The target was a death-on-curing family toxin from a type II toxin-antitoxin system of Oerskovia, and the sequence used may represent one domain of the protein. The binder was a helical minibinder of 63 residues.

Target sequence: MTRYVTLTEAMAVVDRNSWHVRDLGLLDSVCQRPRARMYDVELYEGLDLKAATIMDSANRLHPLHDGNKRLSLILVHVFYALNGRRLVGDQIEMADFVIEVADTHLPLEKMSEWLDAHTRERRG

Starting binder sequence: SEEERIEEAEEIIEELIREDPERSPARRDALDIARSLKALGIENPEFYEVAFDILREVIKENQ

The predicted pose of the binder on its target:
Amino acid sequence: MTRYVTLTEAMAVVDRNSWHVRDLGLLDSVCQRPRARMYDVELYEGLDLKAATIMDSANRLHPLHDGNKRLSLILVHVFYALNGRRLVGDQIEMADFVIEVADTHLPLEKMSEWLDAHTRERRG
Amino acid sequence: SEEERIEEAEEIIEELIREDPERSPARRDALDIARSLKALGIENPEFYEVAFDILREVIKENQ
């Protein structure tokens, strides 16, 4: 069963980084989008597509006054950790990817492909 | 402890940042991510392992 990032967890991340919430409802929307359903069917099937919605929403909706790109990456790390996976790879590549997502509004399917290539199961 | 292990890794990376500031934005990003995960680890200890793994990979990249 998929575990989702909660607003409480997102706020803890925001507070740790001394960021300022611009719109709490939008931050909640970032947290809720991955679990969206229509007629009992998930709109976003699979962990990678769900993670992509988090990254996309944080960078499109701008729930914070500043730090939305970094927030998006942190929340994706949290999401994978909750689900027995971890995001792996060069930190420069990860930063460049988030910049590309924010600047070009990369399609969710392309984001999902990148995420699939940069995750693996946690041991233990 | 897991917290101590993470803190030791943080200090190593802070040293790397001081020694080579021009290569430091990615290292700073990794610190911020790991510190956020560490803060969540108080309530959910599985985040400590992820935080440490992130920092360990940065340290390995510089060896």

The site was a largely helical surface, where the target's V13, I74, H77, V78, A81 and L82 formed a mostly nonpolar patch bordered by R3, R16, R70 and R86. The binder met it with helices 2 and 3. All structures and effects on binding were computed, not measured. Each trial mutated the binder and was compared with the baseline, the best design up to that point.

## Trial 1: D53E/V58T

D53E/V58T sharply decreased predicted affinity and was discarded. In helix 3, D53 had formed a salt bridge with target R86, while V58 only grazed target Q91. The mutations lengthened the acid and made the valine position polar. The variant could not be placed reliably on the target, so its contacts offered no explanation.

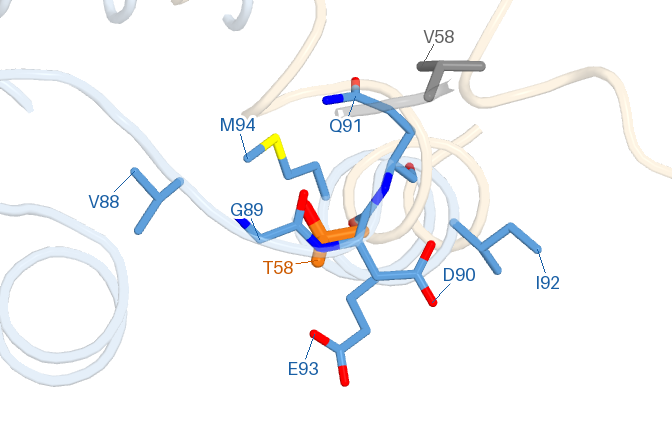
V58T overlaid on the baseline pose near target D90, Q91 and I92, with the old side chain gray, the new one orange and target residues blue. Each close-up shows one of several predicted models, with close polar atoms joined by dashes; some don't hold up in repeat predictions, and the text doesn't count them.

## Trial 2: D53K/E61M

The pair D53K/E61M was far inferior by the score and was dropped. Methionine removed an acid that had sat close to the like-charged target D90, but lysine put a positive charge where D53 had paired with target R86. Repulsion there was a plausible cause, although no dependable binding pose emerged to support it.

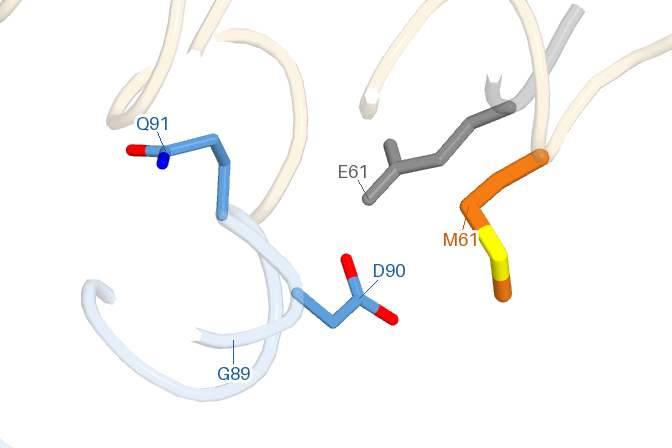
E61M overlaid on the baseline pose beside target G89, D90 and Q91.

## Trial 3: D29T/V50K

Predicted affinity decreased with D29T/V50K, and the baseline stood. Threonine could not reproduce the salt bridge from D29, in helix 2, to target R70. Lysine brought a long, charged side chain to the spot where V50, in helix 3, had rested against target A81. Either could have been costly, but the variant's placement was uncertain.

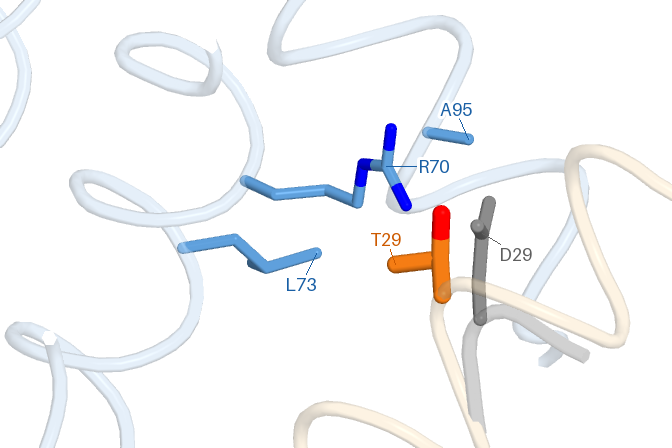
D29T with target R70, L73 and A95.

## Trial 4: A26V/A30S

A26V/A30S left predicted affinity essentially unchanged and was not kept. Early in helix 2, valine lay against target Q91 and I92 just as A26 had, and serine turned the packing of A30 on Q91 into a hydrogen bond. Together, a little more bulk and a new hydroxyl brought no net benefit at this edge of the site.

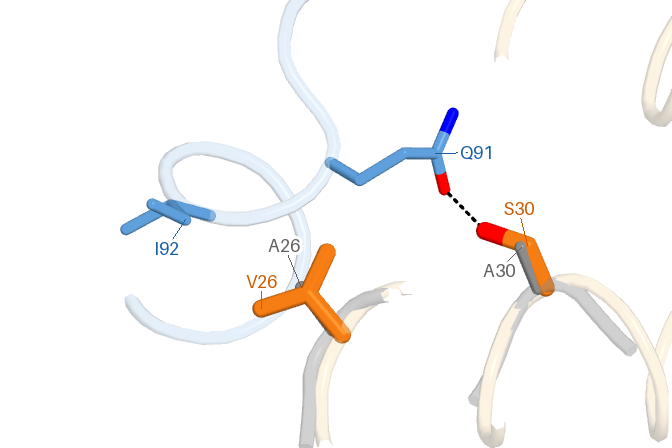
A26V and A30S beside target Q91 and I92.

## Trial 5: A26N/D53E

The score was about level for A26N/D53E, so the starting design remained the baseline. N26 kept the alanine's contacts with target Q91 and I92. E53 still touched target R86 but lost the salt bridge, and binder V50 shifted from target A81 to R86. That D53E was tolerated here suggested that V58T, alone or in combination, lay behind the loss in trial 1.

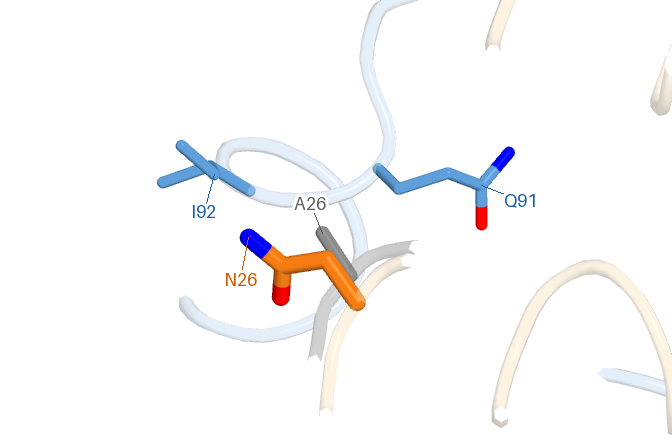
A26N next to target Q91 and I92.

## Trial 6: A26W/E46F

A26W/E46F was expected to hurt binding severely and was set aside. Tryptophan replaced the small residue against target Q91 and I92, and phenylalanine replaced the helix 3 glutamate that had paired with target R3. Two large rings may have been hard to accommodate, but without a credible pose this remained conjecture.

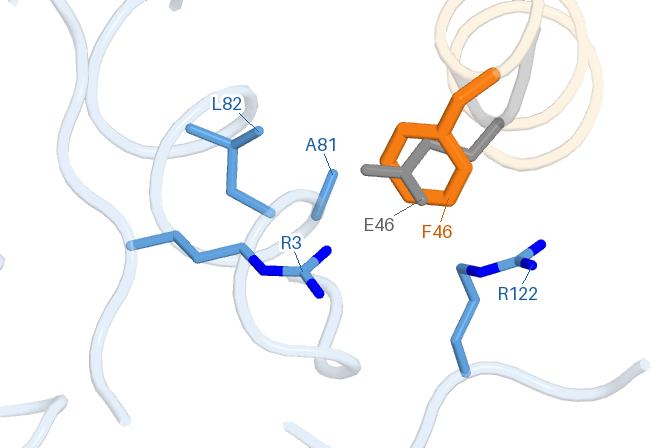
E46F among target R3, A81, L82 and R122.

## Trial 7: N44V/E49D

A large decrease in predicted affinity followed N44V/E49D, which was not retained. N44, in the loop between helices 2 and 3, had only brushed target R3 and L82, and E49 was similarly marginal to target R122 and R123. These contacts did not explain why the variant lacked a reliable pose. The cause may have lain within the binder, since asparagine suits turn conformations that valine disfavors and aspartate is a poorer helix former than glutamate.

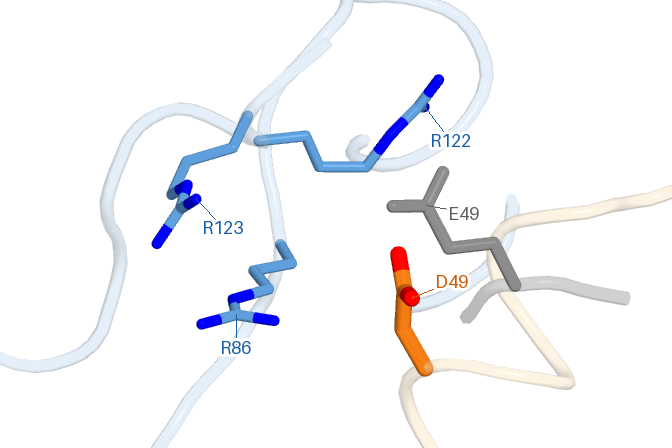
E49D overlaid on the baseline pose near target R86, R122 and R123.

## Trial 8: S36N/L37Y

S36N/L37Y greatly increased predicted affinity and became the baseline. In the middle of helix 2, N36 kept the serine's hydrogen bond to target N17 and its packing on I74, though not its contact with V13. L37 had packed only on target V78, whereas Y37 spread across H77, V78 and A81, hydrogen bonding to the H77 side chain and the backbone of H77 and V78.

Nearby, binder D29 gained contact with target Q91 and binder L40 with V13, while binder A26, A30 and I33 lost contact with target I92, Q91 and L73, respectively. A ring tipped with a hydroxyl appeared well suited to a patch offering both nonpolar surface and polar partners, but the two mutations were not separated.

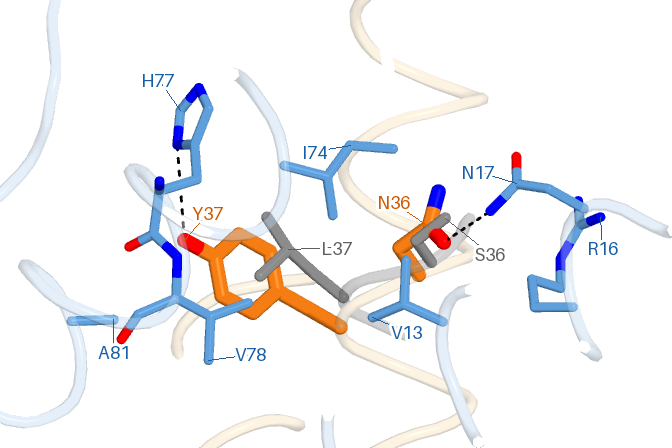
S36N and L37Y with target V13, N17, I74, H77, V78 and A81.

## Trial 9: D29F/N44A

By the score, D29F/N44A was markedly inferior and was rejected. Phenylalanine removed the charge that had paired with target R70, and alanine replaced the loop asparagine that lightly touched target R3. No trustworthy pose was obtained. As in trial 7, a steep loss accompanied replacement of N44, consistent with a structural role, although a second mutation was present both times.

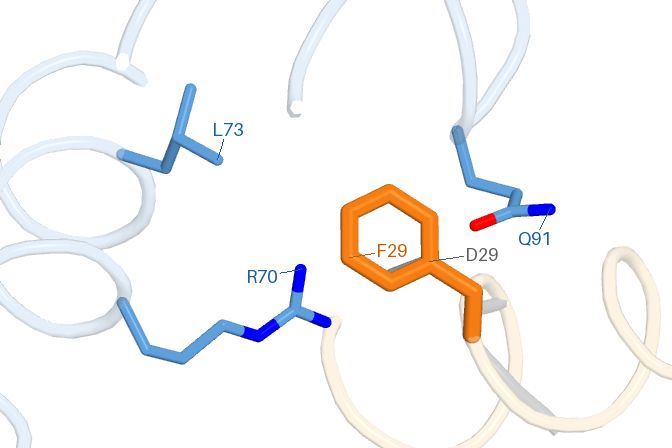
D29F overlaid on the baseline pose near target R70, L73 and Q91.

## Trial 10: A26N/E43L

A26N/E43L was expected to help binding and was carried forward. A26 had by then been only in slight contact with target Q91, but N26 hydrogen bonded to its backbone and packed on target D90. At the end of helix 2, E43 had made no lasting contact, whereas L43 packed on target T8 and E9. Leucine probably suited this position by adding packing without placing an acid near E9. A26N had brought no gain in trial 5, but its contacts differed here, so either mutation could have contributed.

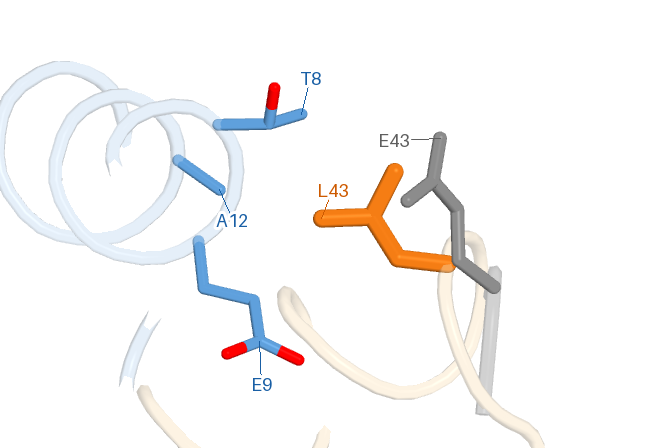
E43L beside target T8, E9 and A12.

## Trial 11: P25G/R35E/I54L

Predicted affinity increased with P25G/R35E/I54L, which became the new baseline. R35, in helix 2, had lain against target R16, bringing two positive charges together. E35 preserved the packing and replaced that repulsion with a salt bridge. G25 and L54, like their predecessors, scarcely reached target Q91 and R86, respectively. Binder N26 exchanged packing on target D90 for a hydrogen bond, and binder E57 lost a salt bridge to R86. The charge reversal was the likeliest source of the gain, though it was not tested alone.

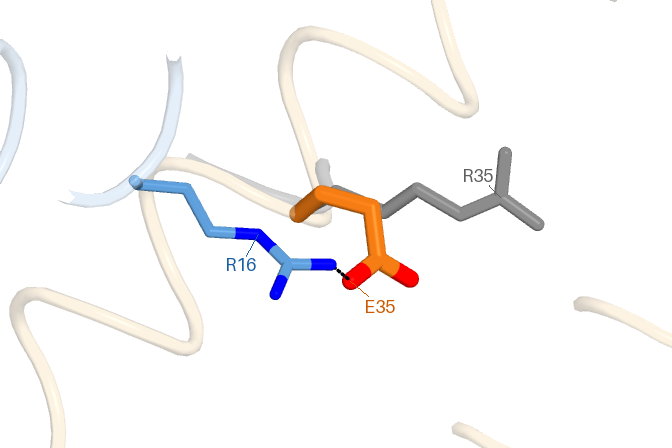
R35E next to target R16.

## Trial 12: I13V/D29F/F47L

I13V/D29F/F47L proved inferior by the score and was not adopted. Binder position 13, in helix 1, had no consistent target contact before or after. F29 packed against target R70, L73, H77, Q91 and M94 but gave up the R70 salt bridge. In helix 3, L47 retained the contact of F47 with target L82 and lost that with V78. Binder N26 lost its hydrogen bond to target D90, while binder E57 regained its salt bridge to R86. The wider packing at position 29 apparently did not offset the losses.

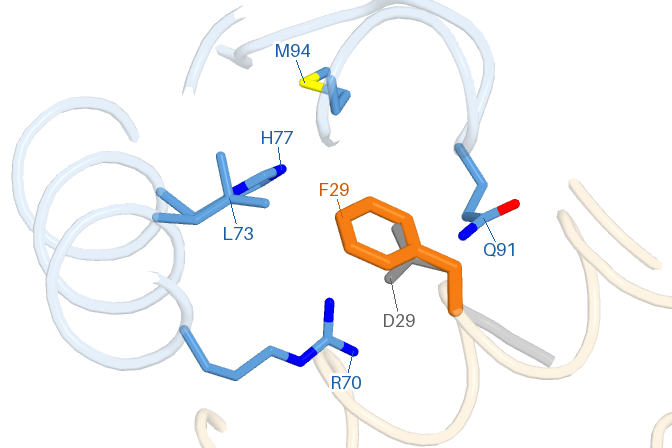
D29F among target R70, L73, H77, Q91 and M94.

## Trial 13: D29F/F47L

D29F/F47L also decreased predicted affinity, leaving the baseline in place. F29 packed on target L73, Q91 and M94 with no contact to R70, and L47 again reached L82 but not V78. Binder Y37 gained a hydrogen bond to target H77, and binder N26 lost the one to D90. I13V was therefore not needed for the decline in trial 12.

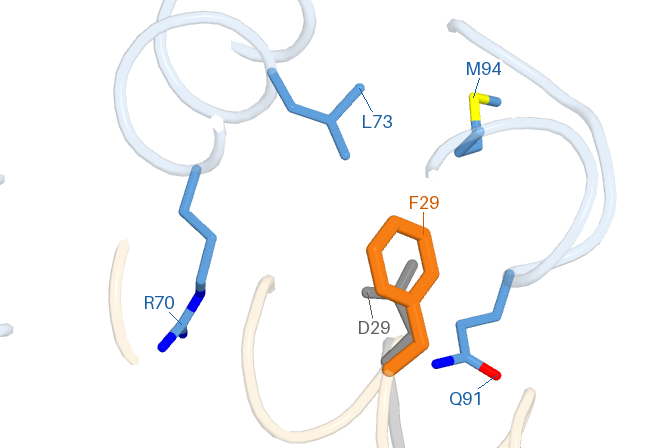
D29F with target R70, L73, Q91 and M94.

## Trial 14: L40V/E46Q

L40V/E46Q had no appreciable effect on predicted affinity and was not kept. L40, in helix 2, had covered target E9, V13 and V78, but the shorter valine reached only E9. Q46 lost the salt bridge to target R3 and only skimmed R3 and L82. A new hydrogen bond from binder N44 to E9 and packing of binder F47 on target A81 may have compensated. The R3 salt bridge thus seemed dispensable, making its loss alone an unlikely explanation for trial 6.

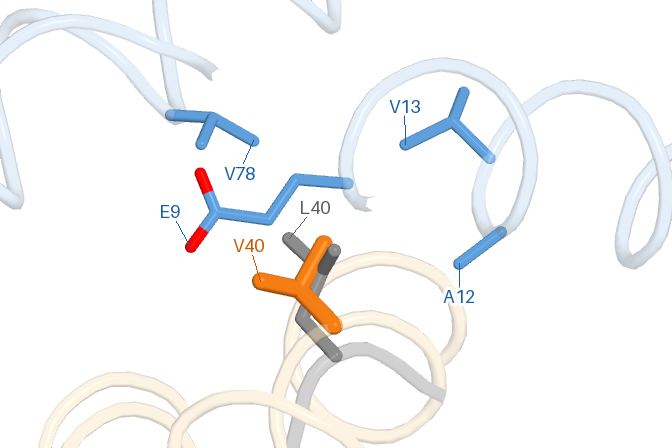
L40V near target E9, A12, V13 and V78.

## Trial 15: E35M/N36S

With E35M/N36S, predicted affinity decreased steeply, and the variant was discarded. M35 still packed on target R16 but could not form the salt bridge. S36 kept the hydrogen bond to target N17 but lacked the asparagine's contact with I74. Binder N26 again lost its hydrogen bond to target D90, and binder E57 paired with R86. Weakening two adjacent contacts in the middle of helix 2 probably accounted for the result.

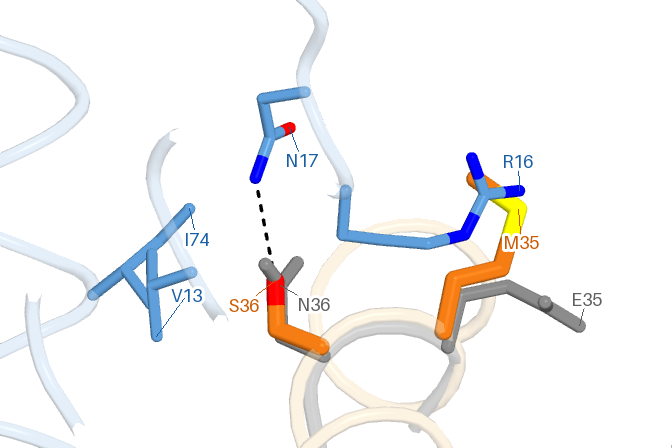
E35M and N36S with target V13, R16, N17 and I74.

## Trial 16: F47L/D53E

F47L/D53E was comparable to the baseline by the score and did not replace it. L47 once more kept target L82 and lost V78. In this baseline D53 paired with target R122 instead of R86, and E53 preserved that salt bridge. Both conservative changes appeared tolerable, which pointed to D29F as the main liability in trials 12 and 13.

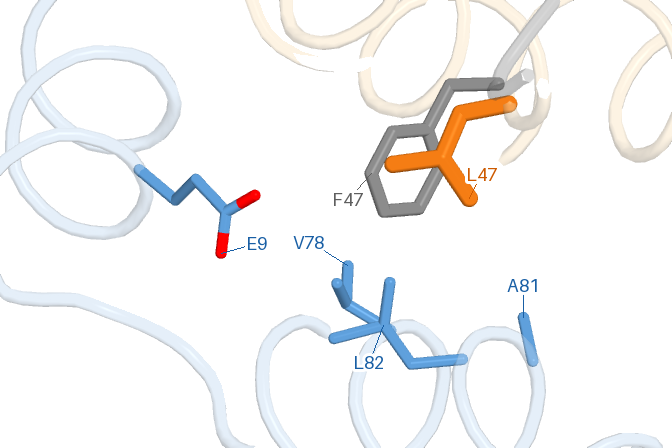
F47L near target E9, V78, A81 and L82.

## Trial 17: D53W/L54E

D53W/L54E was expected to hurt binding greatly and was dropped. W53 packed against target R86, R122 and R123 but forfeited the R122 salt bridge, while E54 remained as peripheral to R86 as the leucine. Binder E57 came to rest on R86, binder K60 approached the like-charged R123, and binder N26 lost its hydrogen bond to target D90. Packing seemed a poor substitute for an acid among these arginines, and a charge at position 54 may also have disturbed the binder's own helix packing.

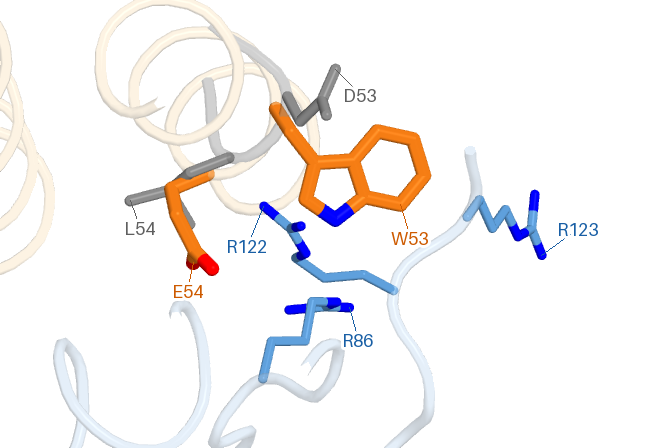
D53W and L54E beside target R86, R122 and R123.

## Trial 18: E35I/F47L

Predicted affinity decreased for E35I/F47L, and the baseline was retained. I35 lay against target R16 without a salt bridge, and L47 contacted only target L82. Binder L54 and E57 gained contacts with target R86, while the hydrogen bond from binder N26 to target D90 disappeared. Since F47L had been tolerated in trial 16, loss of the acid at position 35 was the more probable cause, in agreement with trials 11 and 15.

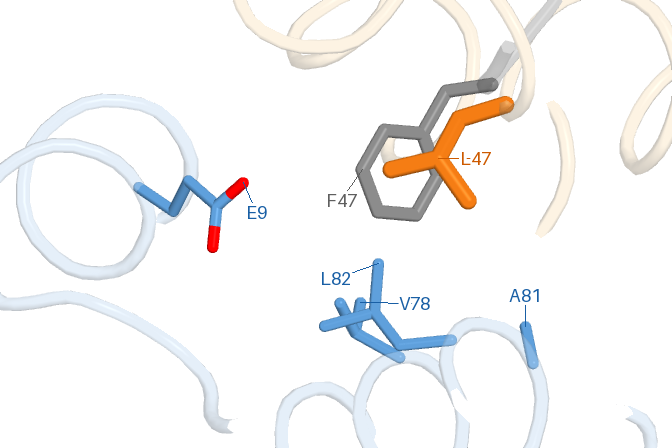
F47L with target E9, V78, A81 and L82.

## Trial 19: N26R/E49I/D53K

N26R/E49I/D53K was far inferior by the score and was not taken forward. Arginine replaced the asparagine that had hydrogen bonded to target D90 and the Q91 backbone, and isoleucine replaced a glutamate with no persistent contact. Lysine reversed the charge facing target R122. The variant had no well-defined pose, so repulsion at position 53, also suspected in trial 2, remained an inference.

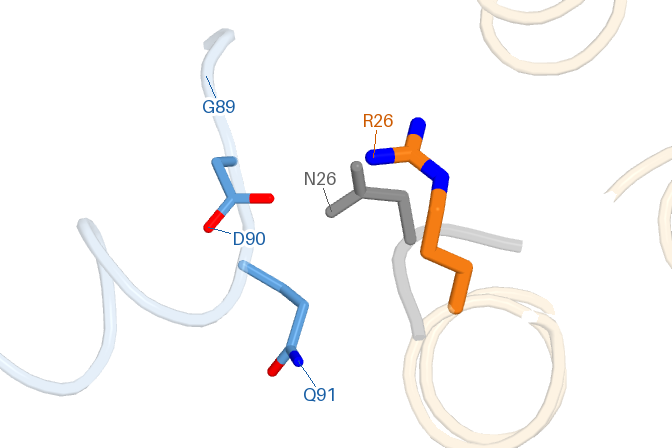
N26R overlaid on the baseline pose near target G89, D90 and Q91.

## Final design and the target's preferences

The best design overall came from trial 11 and carried P25G/A26N/R35E/S36N/L37Y/E43L/I54L. Its predicted affinity was far higher than that of the starting design, and its interface was modelled with confidence.

Final binder sequence: SEEERIEEAEEIIEELIREDPERSGNRRDALDIAENYKALGILNPEFYEVAFDLLREVIKENQ

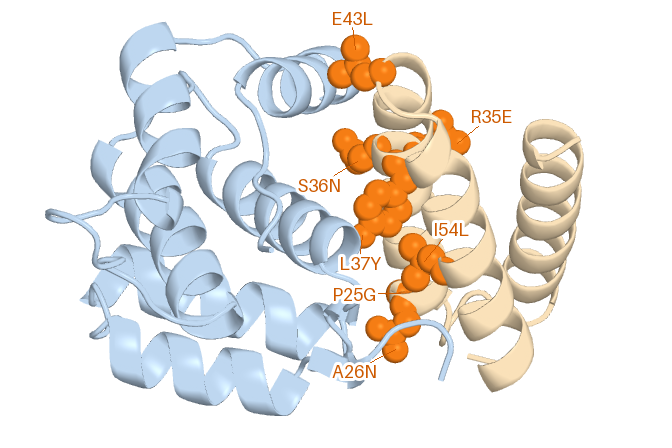
The whole final complex, with the target pale blue, the binder pale orange and side chains that differ from the start as orange spheres.

The predictions favored a binder whose helix 2 covered the central patch with both packing and hydrogen bonds. The largest gain came with tyrosine at binder position 37, over target H77, V78 and A81, together with asparagine at 36, against N17 and I74. Nonpolar residues at binder positions 33, 40, 43, 47 and 50 completed this surface, with smaller ones tolerated at 40 and 47. At the edge, the favored design used asparagine at 26 to hydrogen bond to target D90 and the Q91 backbone.

Around the patch, the predictions favored acids facing the target's arginines: binder E35 at R16, D29 and D32 at R70, and aspartate or glutamate at 53 near R122 or R86. The pairing of binder E46 with target R3 appeared less important. The changes to avoid, each seen only alongside other mutations, were loss of the acid at 29, 35 or 53 even in exchange for more packing, lysine at 50 or 53, very large residues at 26, and replacement of the binder's loop residue N44.